The target is an anti-sigma factor antagonist from Gammaproteobacteria.

Target sequence: MSAKNGSGNRWWCSRGTGVGRDKMELTKRVLDNTVVVDIAGSLDTQTAGSAIDALQVHLDTSPDHLLINLSGLDFVSSSGLRVILRAAKRVRAYGGKMKVCGAQGMVKEVLEISGFDRLLELHDEEAQALAAF

Starting nanobody, numbered sequentially along the chain: EVQLVESGGGLVQAGGSLRLSCAASGFPSDDNLDYWYRQAPGKEREWVAAIVPDEFDNYADSVKGRFTISRDNSKNTVYLQMNSLKPEDTAVYYCNVVELLDRGGPPNYWGQGTQVTVSS

Predicted starting complex, target first:
């Protein structure tokens, strides 16, 4: 019989993470006019603050095009959704364009249930998102 | 407990205007995602408009330029101003709120709907 309670399991369930013990990794790439930010691992209450801080560095340069790539993201909570929305608000405020791509599995389902496809432009793959700028 | 109460529906002639309201109670913050959906008889529910607190809004192509979503945070009320109404806008309109909480997944709430009928 499993000794885990249901609450404990749902909090830390990870599937094929590329980001081990740090739980979240945010990295930047630059492709022509587009800043691409890759977020990997888990974006939740414990990592949201670090993600906001890391994103702020890239947003301070006011890139015309920002792409958030979620292909490495294994988990997102409401706190994580808030990070993405804060970035979108910031980009809209300086007149830029933001898109999101690459969400898979449970992350994709959370975005759909939350109605994110009604708020932001989502693409299945990075190449599609880049072409749409 | 979160409660959503829609109002403002009714019968209006084509070209007319209506303002729908969705009064919300029980929300702990203003970080909610507010949506309007509609469902015409025999059709699937479709998205109409979205607003994120403070200024981020978006619309379905079929209503863009005619409908405006807004929010009064002091009243916890979301509005849908509908201008230049057409018979094809006839539907039950639903308020939908997704609450962005820091614990667990985002709760999703629906009102019971308000009928809008646009006569030709």
């Amino acid at each position: 019989m499993s000794a885990k309670n249901g609450s404990g399991n749902r909090w830390w369930c990870s599937r094929g993470t590329g980001v081990g013990r740090d739980k979240m990794e945010l990295t930047k790439r630059v492709l022509d006019n587009t800043v691409v930010v890759d977020i990997a691992g888990s974006l939740d209450t414990q990592t949201a603050g670090s993600a906001i801080d890391a994103l702020q560095v890239h947003l301070d340069t006011s890139p015309d095009h920002l792409l958030i790539n979620l292909s490495g993201l294994d988990f997102v909570s409401s706190s994580g959704l808030r990070v993405i929305l804060r970035a979108a608000k910031r980009v809209r405020a300086y007149g830029g364009k933001m898109k999101v791509c690459g969400a898979q599995g449970m992350v994709k389902e959370v975005l759909e249930i939350s109605g994110f496809d009604r708020l932001l432009e989502l693409h299945d793959e990075e190449a599609q998102a880049l072409a749409a700028f | 407990e979160v409660q959503l109460v829609e109002s403002g529906g009714g019968l209006v002639q084509a070209g007319g205007s209506l303002r729908l309201s969705c009064a919300a109670s029980g929300f702990p913050s203003d970080d909610n995602l507010d949506y309007w959906y509609r469902q015409a008889p025999g059709k699937e529910r479709e998205w109409v408009a979205a607003i994120v607190p403070d200024e981020f809004d978006n619309y379905a192509d079929s209503v863009k330029g005619r409908f405006t979503i807004s929010r009064d945070n002091s009243k916890n009320t979301v509005y849908l101003q509908m201008n230049s109404l057409k018979p094809e806008d006839t539907a039950v309109y639903y308020c939908n709120v997704v609450e962005l909480l820091d614990r667990g997944g985002p709760p999703n709430y629906w009102g019971q709907g308000t009928q809008v009928t646009v006569s030709s």

All structures and changes in binding described here were computed, not measured.

## Proline 106

P106→Y was predicted to have no effect on binding. This CDR3 proline only grazed the target's S114, whereas the tyrosine lay against V110 and I113 on a target helix. An aromatic ring is a reasonable partner for those aliphatic side chains, but the added contact brought no clear benefit, and the starting design remained the template.

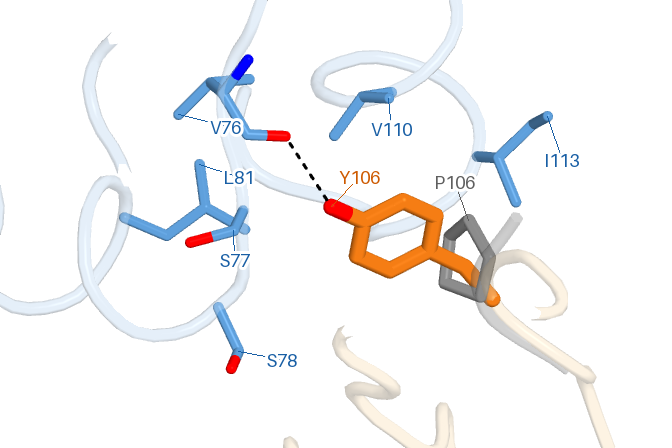
P106→Y near target V110 and I113, with the old side chain in gray, the new one in orange and target residues in blue. In every panel, a dashed line is a polar contact in that particular model; the text goes by what most predictions agree on, which may be fewer bonds.

## Glycine 105

For G105→L, the predicted outcome was a gain of affinity. The CDR3 glycine had no lasting contact, while leucine reached the target's M106, E109 and I113. The binder's D102 also picked up a hydrogen bond to target S78. Leucine may have helped by covering greasy surface, by restricting a loop that glycine left flexible, or both. This variant became the template.

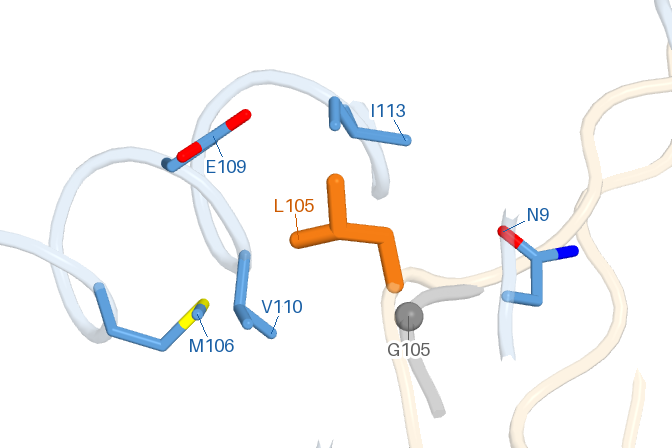
G105→L beside target M106, E109 and I113.

## Leucine 105

L105→P left modelled binding about where it was. Proline gave up the leucine's packing and only brushed target I113, and the binder's D102 lost its bond to S78. That so much contact could go at no clear cost suggests that restraining the backbone, which proline does well, was part of the advantage over glycine. The template kept leucine.

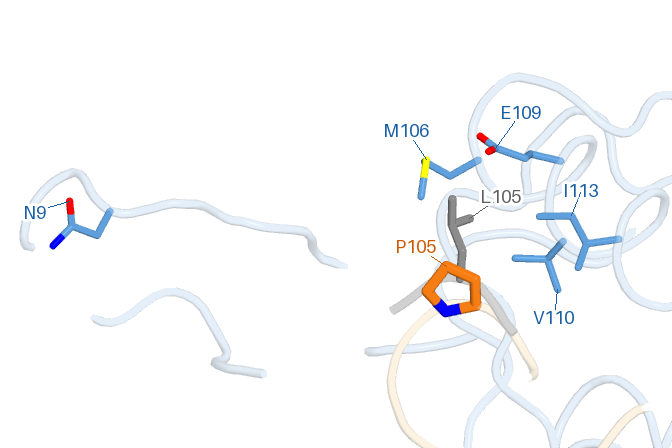
L105→P with target M106, E109 and I113.

## Leucine 101 and arginine 103

The effect of L101→F + R103→A on predicted binding was detrimental. In CDR3, L101 had made only glancing contact with target S78, and F101 formed a main-chain hydrogen bond with it. Neither arginine nor alanine at 103 engaged the target consistently. These contacts did not explain the loss, nor could the two swaps be separated, and both were dropped.

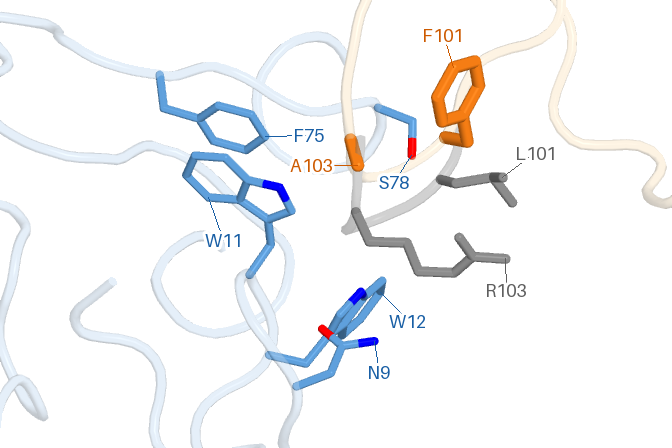
L101→F + R103→A, with target W11, W12, F75 and S78.

## Tyrosine 35 and arginine 103

Y35→T + R103→W made no real difference to computed binding. The CDR1 tyrosine had hydrogen-bonded to the backbone of target S114 and G115 and packed against R118. The much shorter threonine lost all of this, and tryptophan at 103, like arginine, found no stable partner.

Elsewhere, the binder's E55 gained a salt bridge to target R82 and its F56 met A88, while its V52 left L119. Such rearrangements may have offset the missing tyrosine. The template was unchanged.

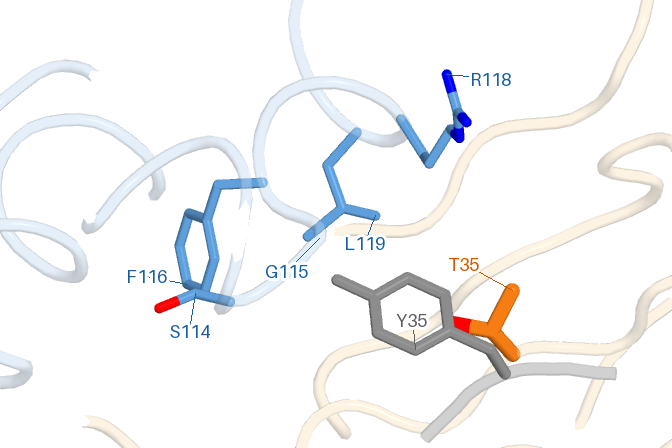
Y35→T beside target S114, G115 and R118.

## Aspartates 31 and 102

D31→N + D102→E was predicted to improve binding. In CDR1, D31 had formed a salt bridge with target R82 and a hydrogen bond with S78; the neutral asparagine made only a hydrogen bond to R82. In CDR3, D102 already bonded to target T45, S77 and S78, and glutamate extended that network to S79, including its backbone. The binder's L101 also gained a main-chain bond with S78.

A carboxylate suits this cluster of hydroxyls and backbone amides at the start of a helix, and the extra methylene plausibly improved its reach. This variant alone could not apportion the credit, and both swaps entered the template.

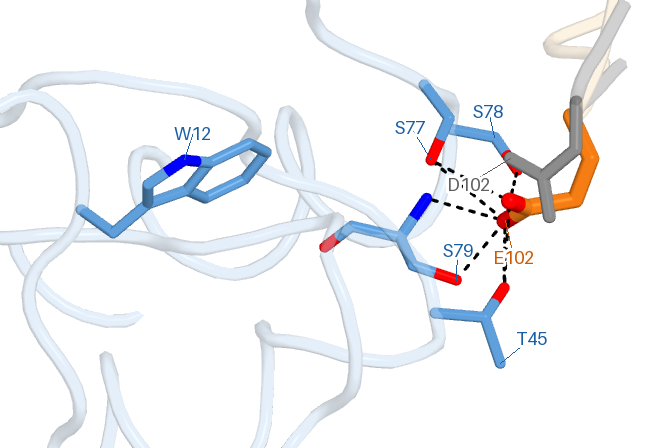
D102→E among target T45, S77, S78 and S79.

## Leucine 101

For L101→F on its own, the prediction was a loss of affinity. Phenylalanine preserved the main-chain bond to target S78 and added packing against S77, L81 and V110. However, the binder's L33 came away from target L119, and its E55 from K89. Fitting the ring may have disturbed the rest of the interface, so the template retained leucine.

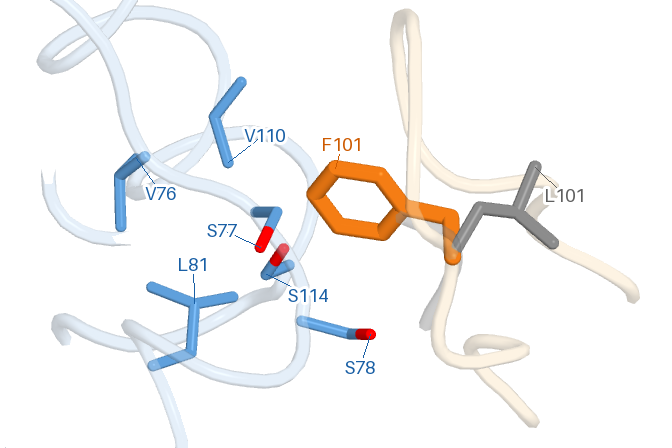
L101→F near target S77, S78, L81 and V110.

## Leucine 100

L100→M left expected binding essentially as it was. This CDR3 leucine rested on target S78, and methionine reached L81 as well, while the binder's E55 and F56 lost their packing on K89 and L85, respectively. A flexible hydrophobic chain of similar size was apparently an even trade, and it was not adopted.

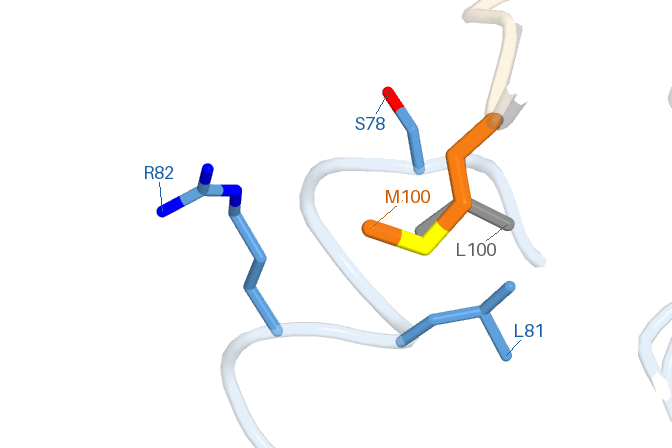
L100→M with target S78, L81 and R82.

## Glutamate 102

The effect of E102→T on modelled binding was unfavorable. The glutamate's whole network with target T45, S77, S78 and S79 disappeared, and threonine made no persistent contact in its place. The binder's L101 and N108 also lost their bonds to the backbone of S78 and I113, respectively. Short and uncharged, threonine presumably could not anchor CDR3 at this polar site. Glutamate stayed.

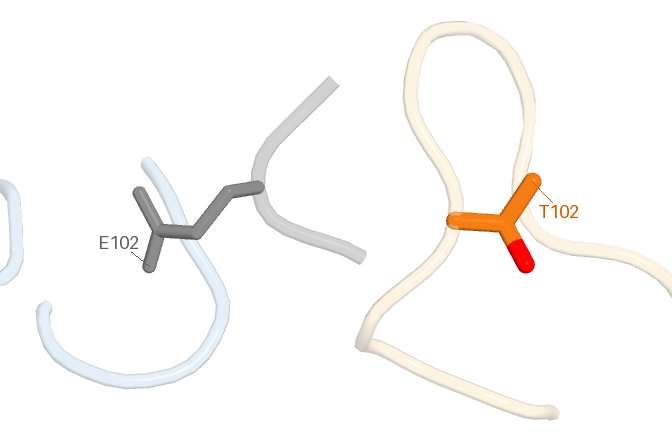
E102→T, with no target residue near enough to be drawn.

## Valine 52 and leucine 105

V52→I + L105→F was predicted to weaken binding. In CDR2, isoleucine touched the same target residues as valine, L85 and L119. Phenylalanine at 105 held on to I113 but exchanged E109 for V110. The binder's F56 lost contact with L85, and its L101 lost the bond to S78. Both swaps added bulk, and either could have unsettled the fit; neither was kept.

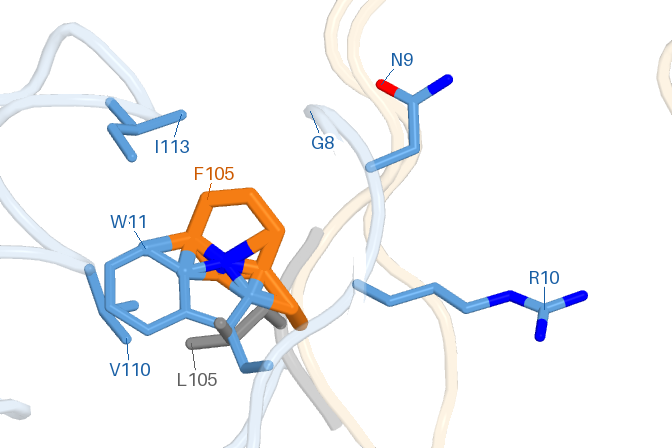
L105→F near target V110 and I113.

## Chain length at 102

For E102→D, the computed outcome was lower affinity. Aspartate packed against target S77 and bonded to S78, but lacked the glutamate's bonds to T45, S77 and S79. Since the charge was the same, reach was the likely difference. This reversal, made with N31 still in place, also supported glutamate as a contributor to the earlier paired gain. E102 remained in the template.

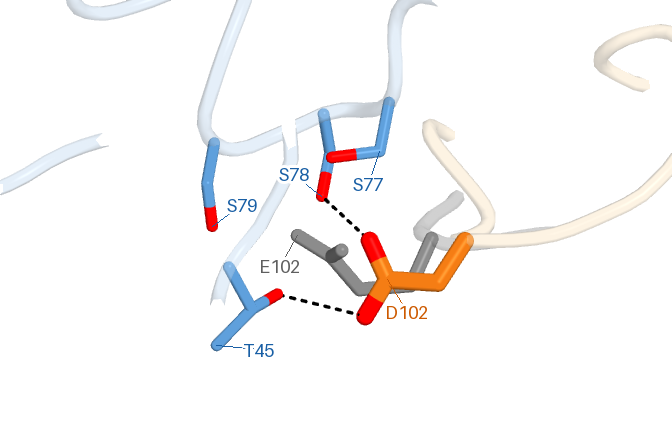
E102→D with target T45, S77, S78 and S79.

## Tyrosine 35

What Y35→W did to predicted binding was weaken it sharply. Tryptophan still packed on target G115 and R118 and added L119, but it lost the tyrosine's hydrogen bonds to the S114 and G115 backbone. The binder's V52, E55 and N108 also lost contacts, with L119, K89 and I113 respectively.

The threonine variant had shed the same hydrogen bonds without a clear penalty, albeit alongside another swap. The likelier culprit was therefore the bulky indole, forced against a stretch of target backbone. Tyrosine was retained.

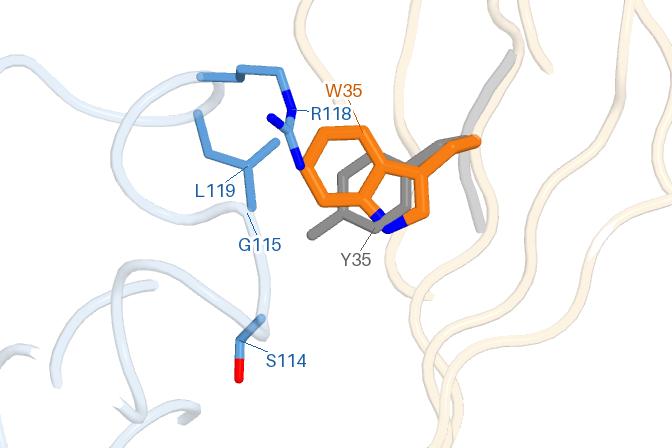
Y35→W beside target S114, G115, R118 and L119.

## Revisiting proline 106

The effect of P106→L on computed binding was detrimental. In this template the proline packed against target I113, and leucine contacted V110 and S114 instead. The binder's L33 left target F116, and its L101 lost the main-chain bond to S78. Proline may have helped position this version of CDR3, although tyrosine had been tolerated in the starting design. The swap was dropped.

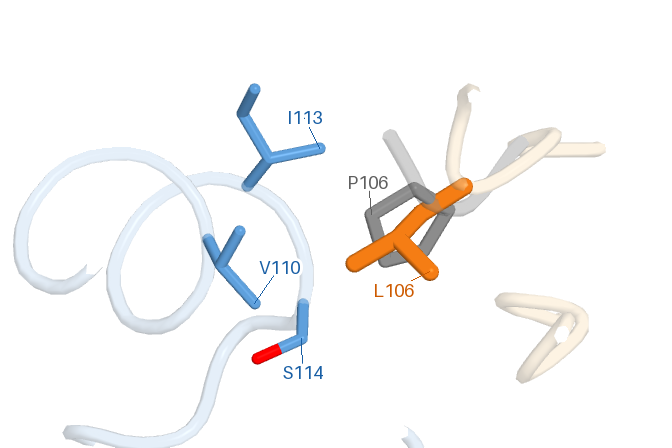
P106→L with target V110, I113 and S114.

## Alanine 50

A50→M weakened binding in the prediction. The CDR2 alanine sat just at the edge of target R118 and L119. Methionine packed properly on L119, but the binder's L33 lost its own contact with that leucine. The longer side chain seemed to compete for surface that was already covered, and the template kept alanine.

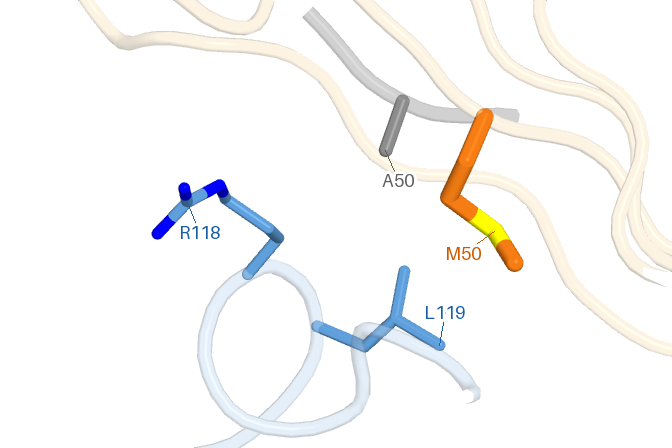
A50→M next to target R118 and L119.

## Revisiting leucine 100

For L100→F, the predicted outcome was a loss of affinity. Like methionine, phenylalanine added target L81 to the existing contact with S78. This time, though, the binder's L33 lost both F116 and L119, and its E55 left K89. A rigid ring was probably harder to accommodate against this helix than a flexible chain. Leucine stayed.

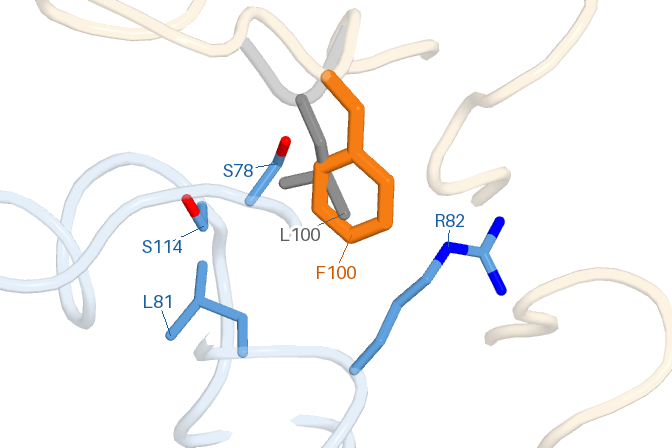
L100→F with target S78, L81 and R82.

## Glutamate 55

What E55→D did to modelled binding was strengthen it. The CDR2 glutamate had formed a salt bridge with target R82 and leaned on K89, whereas aspartate made no sustained contact. Its neighbors took over: the binder's D54 now paired with R82, and P53 packed against the same arginine.

Shortening the side chain may have let the loop settle with a better-placed acid facing R82, outweighing the packing that binder L33 and F56 lost on L119 and L85. This variant became the template.

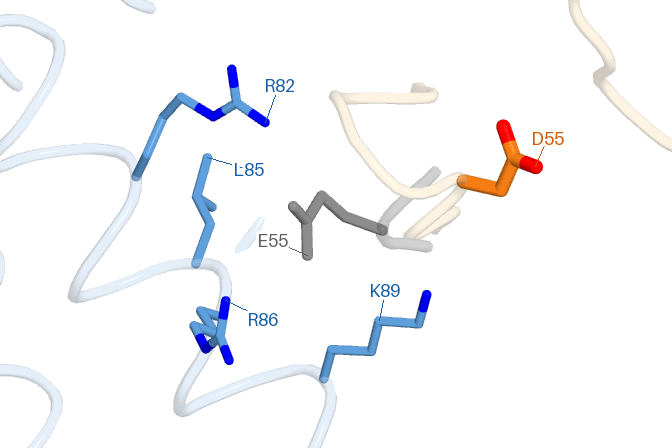
E55→D with target R82, L85, R86 and K89.

## Proline 53

The effect of P53→F on predicted binding was neutral. The CDR2 proline had packed on target R82, while phenylalanine lay farther along the helix, against L85, R86 and K89. The binder's D55 gained a salt bridge to K89, but D54 lost both its bridge to R82 and its backbone bond to K89. Gains and losses appeared to cancel, and proline was kept.

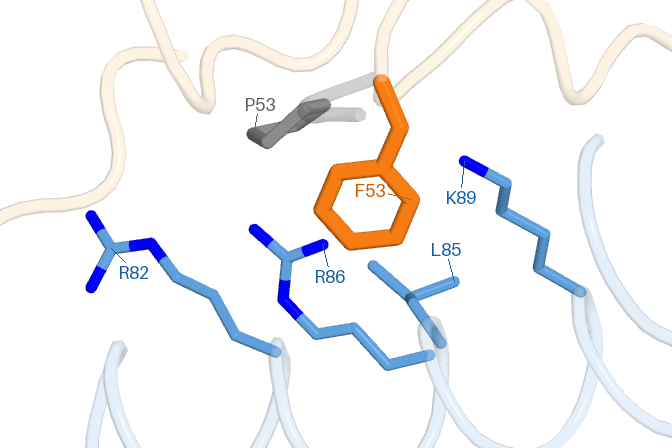
P53→F along target R82, L85, R86 and K89.

## Revisiting leucine 101

L101→F, now in the D55 template, was predicted to weaken binding. Phenylalanine only skimmed target S78, giving up the leucine's main-chain bond, and the binder's E102 lost its bond to the T45 backbone. The ring's contacts differed from one template to the next, but every variant carrying it fared worse, which suggested a poor fit in this part of CDR3. The swap was discarded.

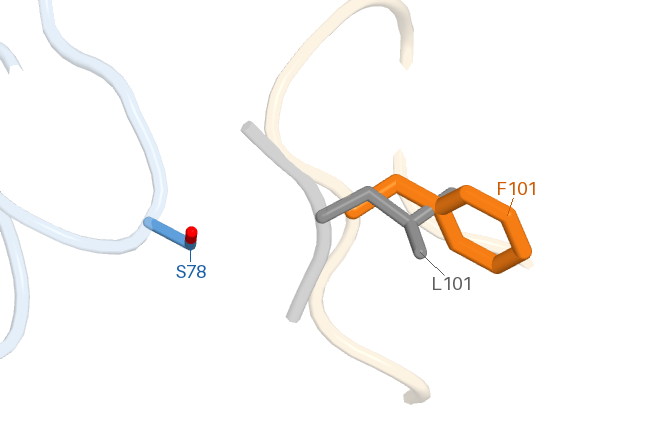
L101→F beside target S78.

## The resulting design

The best design carried D31→N + E55→D + D102→E + G105→L. Its predicted binding was far better than that of the starting nanobody, and its interface was modelled with confidence.

Final sequence: EVQLVESGGGLVQAGGSLRLSCAASGFPSDNNLDYWYRQAPGKEREWVAAIVPDDFDNYADSVKGRFTISRDNSKNTVYLQMNSLKPEDTAVYYCNVVELLERGLPPNYWGQGTQVTVSS

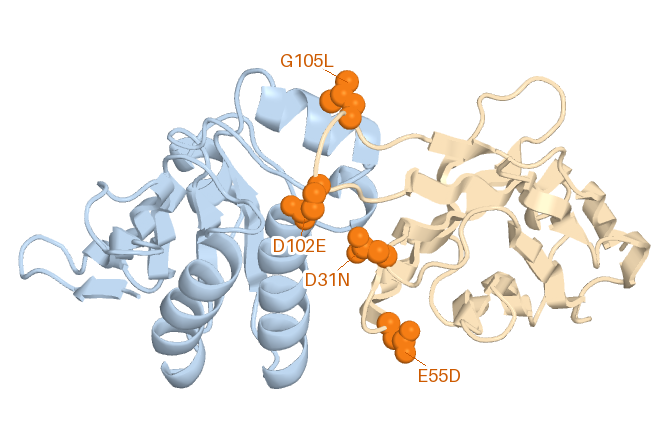
The final complex, with the target in pale blue, the binder in pale orange and the side chains that differ from the start as orange spheres.

## What this target wants

At the polar site formed by target T45 and S77 to S79, the predictions favor a long acidic side chain. Glutamate at binder position 102 did better than aspartate or threonine, with the neighboring L101 bonding to S78 through its backbone. Near target E109 and I113, they favor leucine over glycine at 105, with proline about as good.

Along the target's basic helix, the favored arrangement had binder N31 and D54 engaging R82, D57 pairing with R92, and F56 lying across A88, K89 and R92. A short aspartate at 55 was preferred even without a contact of its own. Around target S114 to L119, the interface rested on the binder's hydrophobic L33, W47, V52 and V98, with Y35 and N58 bonding to target backbone. Several of these residues were never varied, so their roles rest on the modelled contacts alone.

The predictions argue mainly against extra bulk: tryptophan at 35 above all, but also methionine at 50, phenylalanine at 100 or 101, and leucine at 106. These larger side chains often gained local packing while contacts elsewhere were lost, so a swap is best judged by its effect on the whole interface.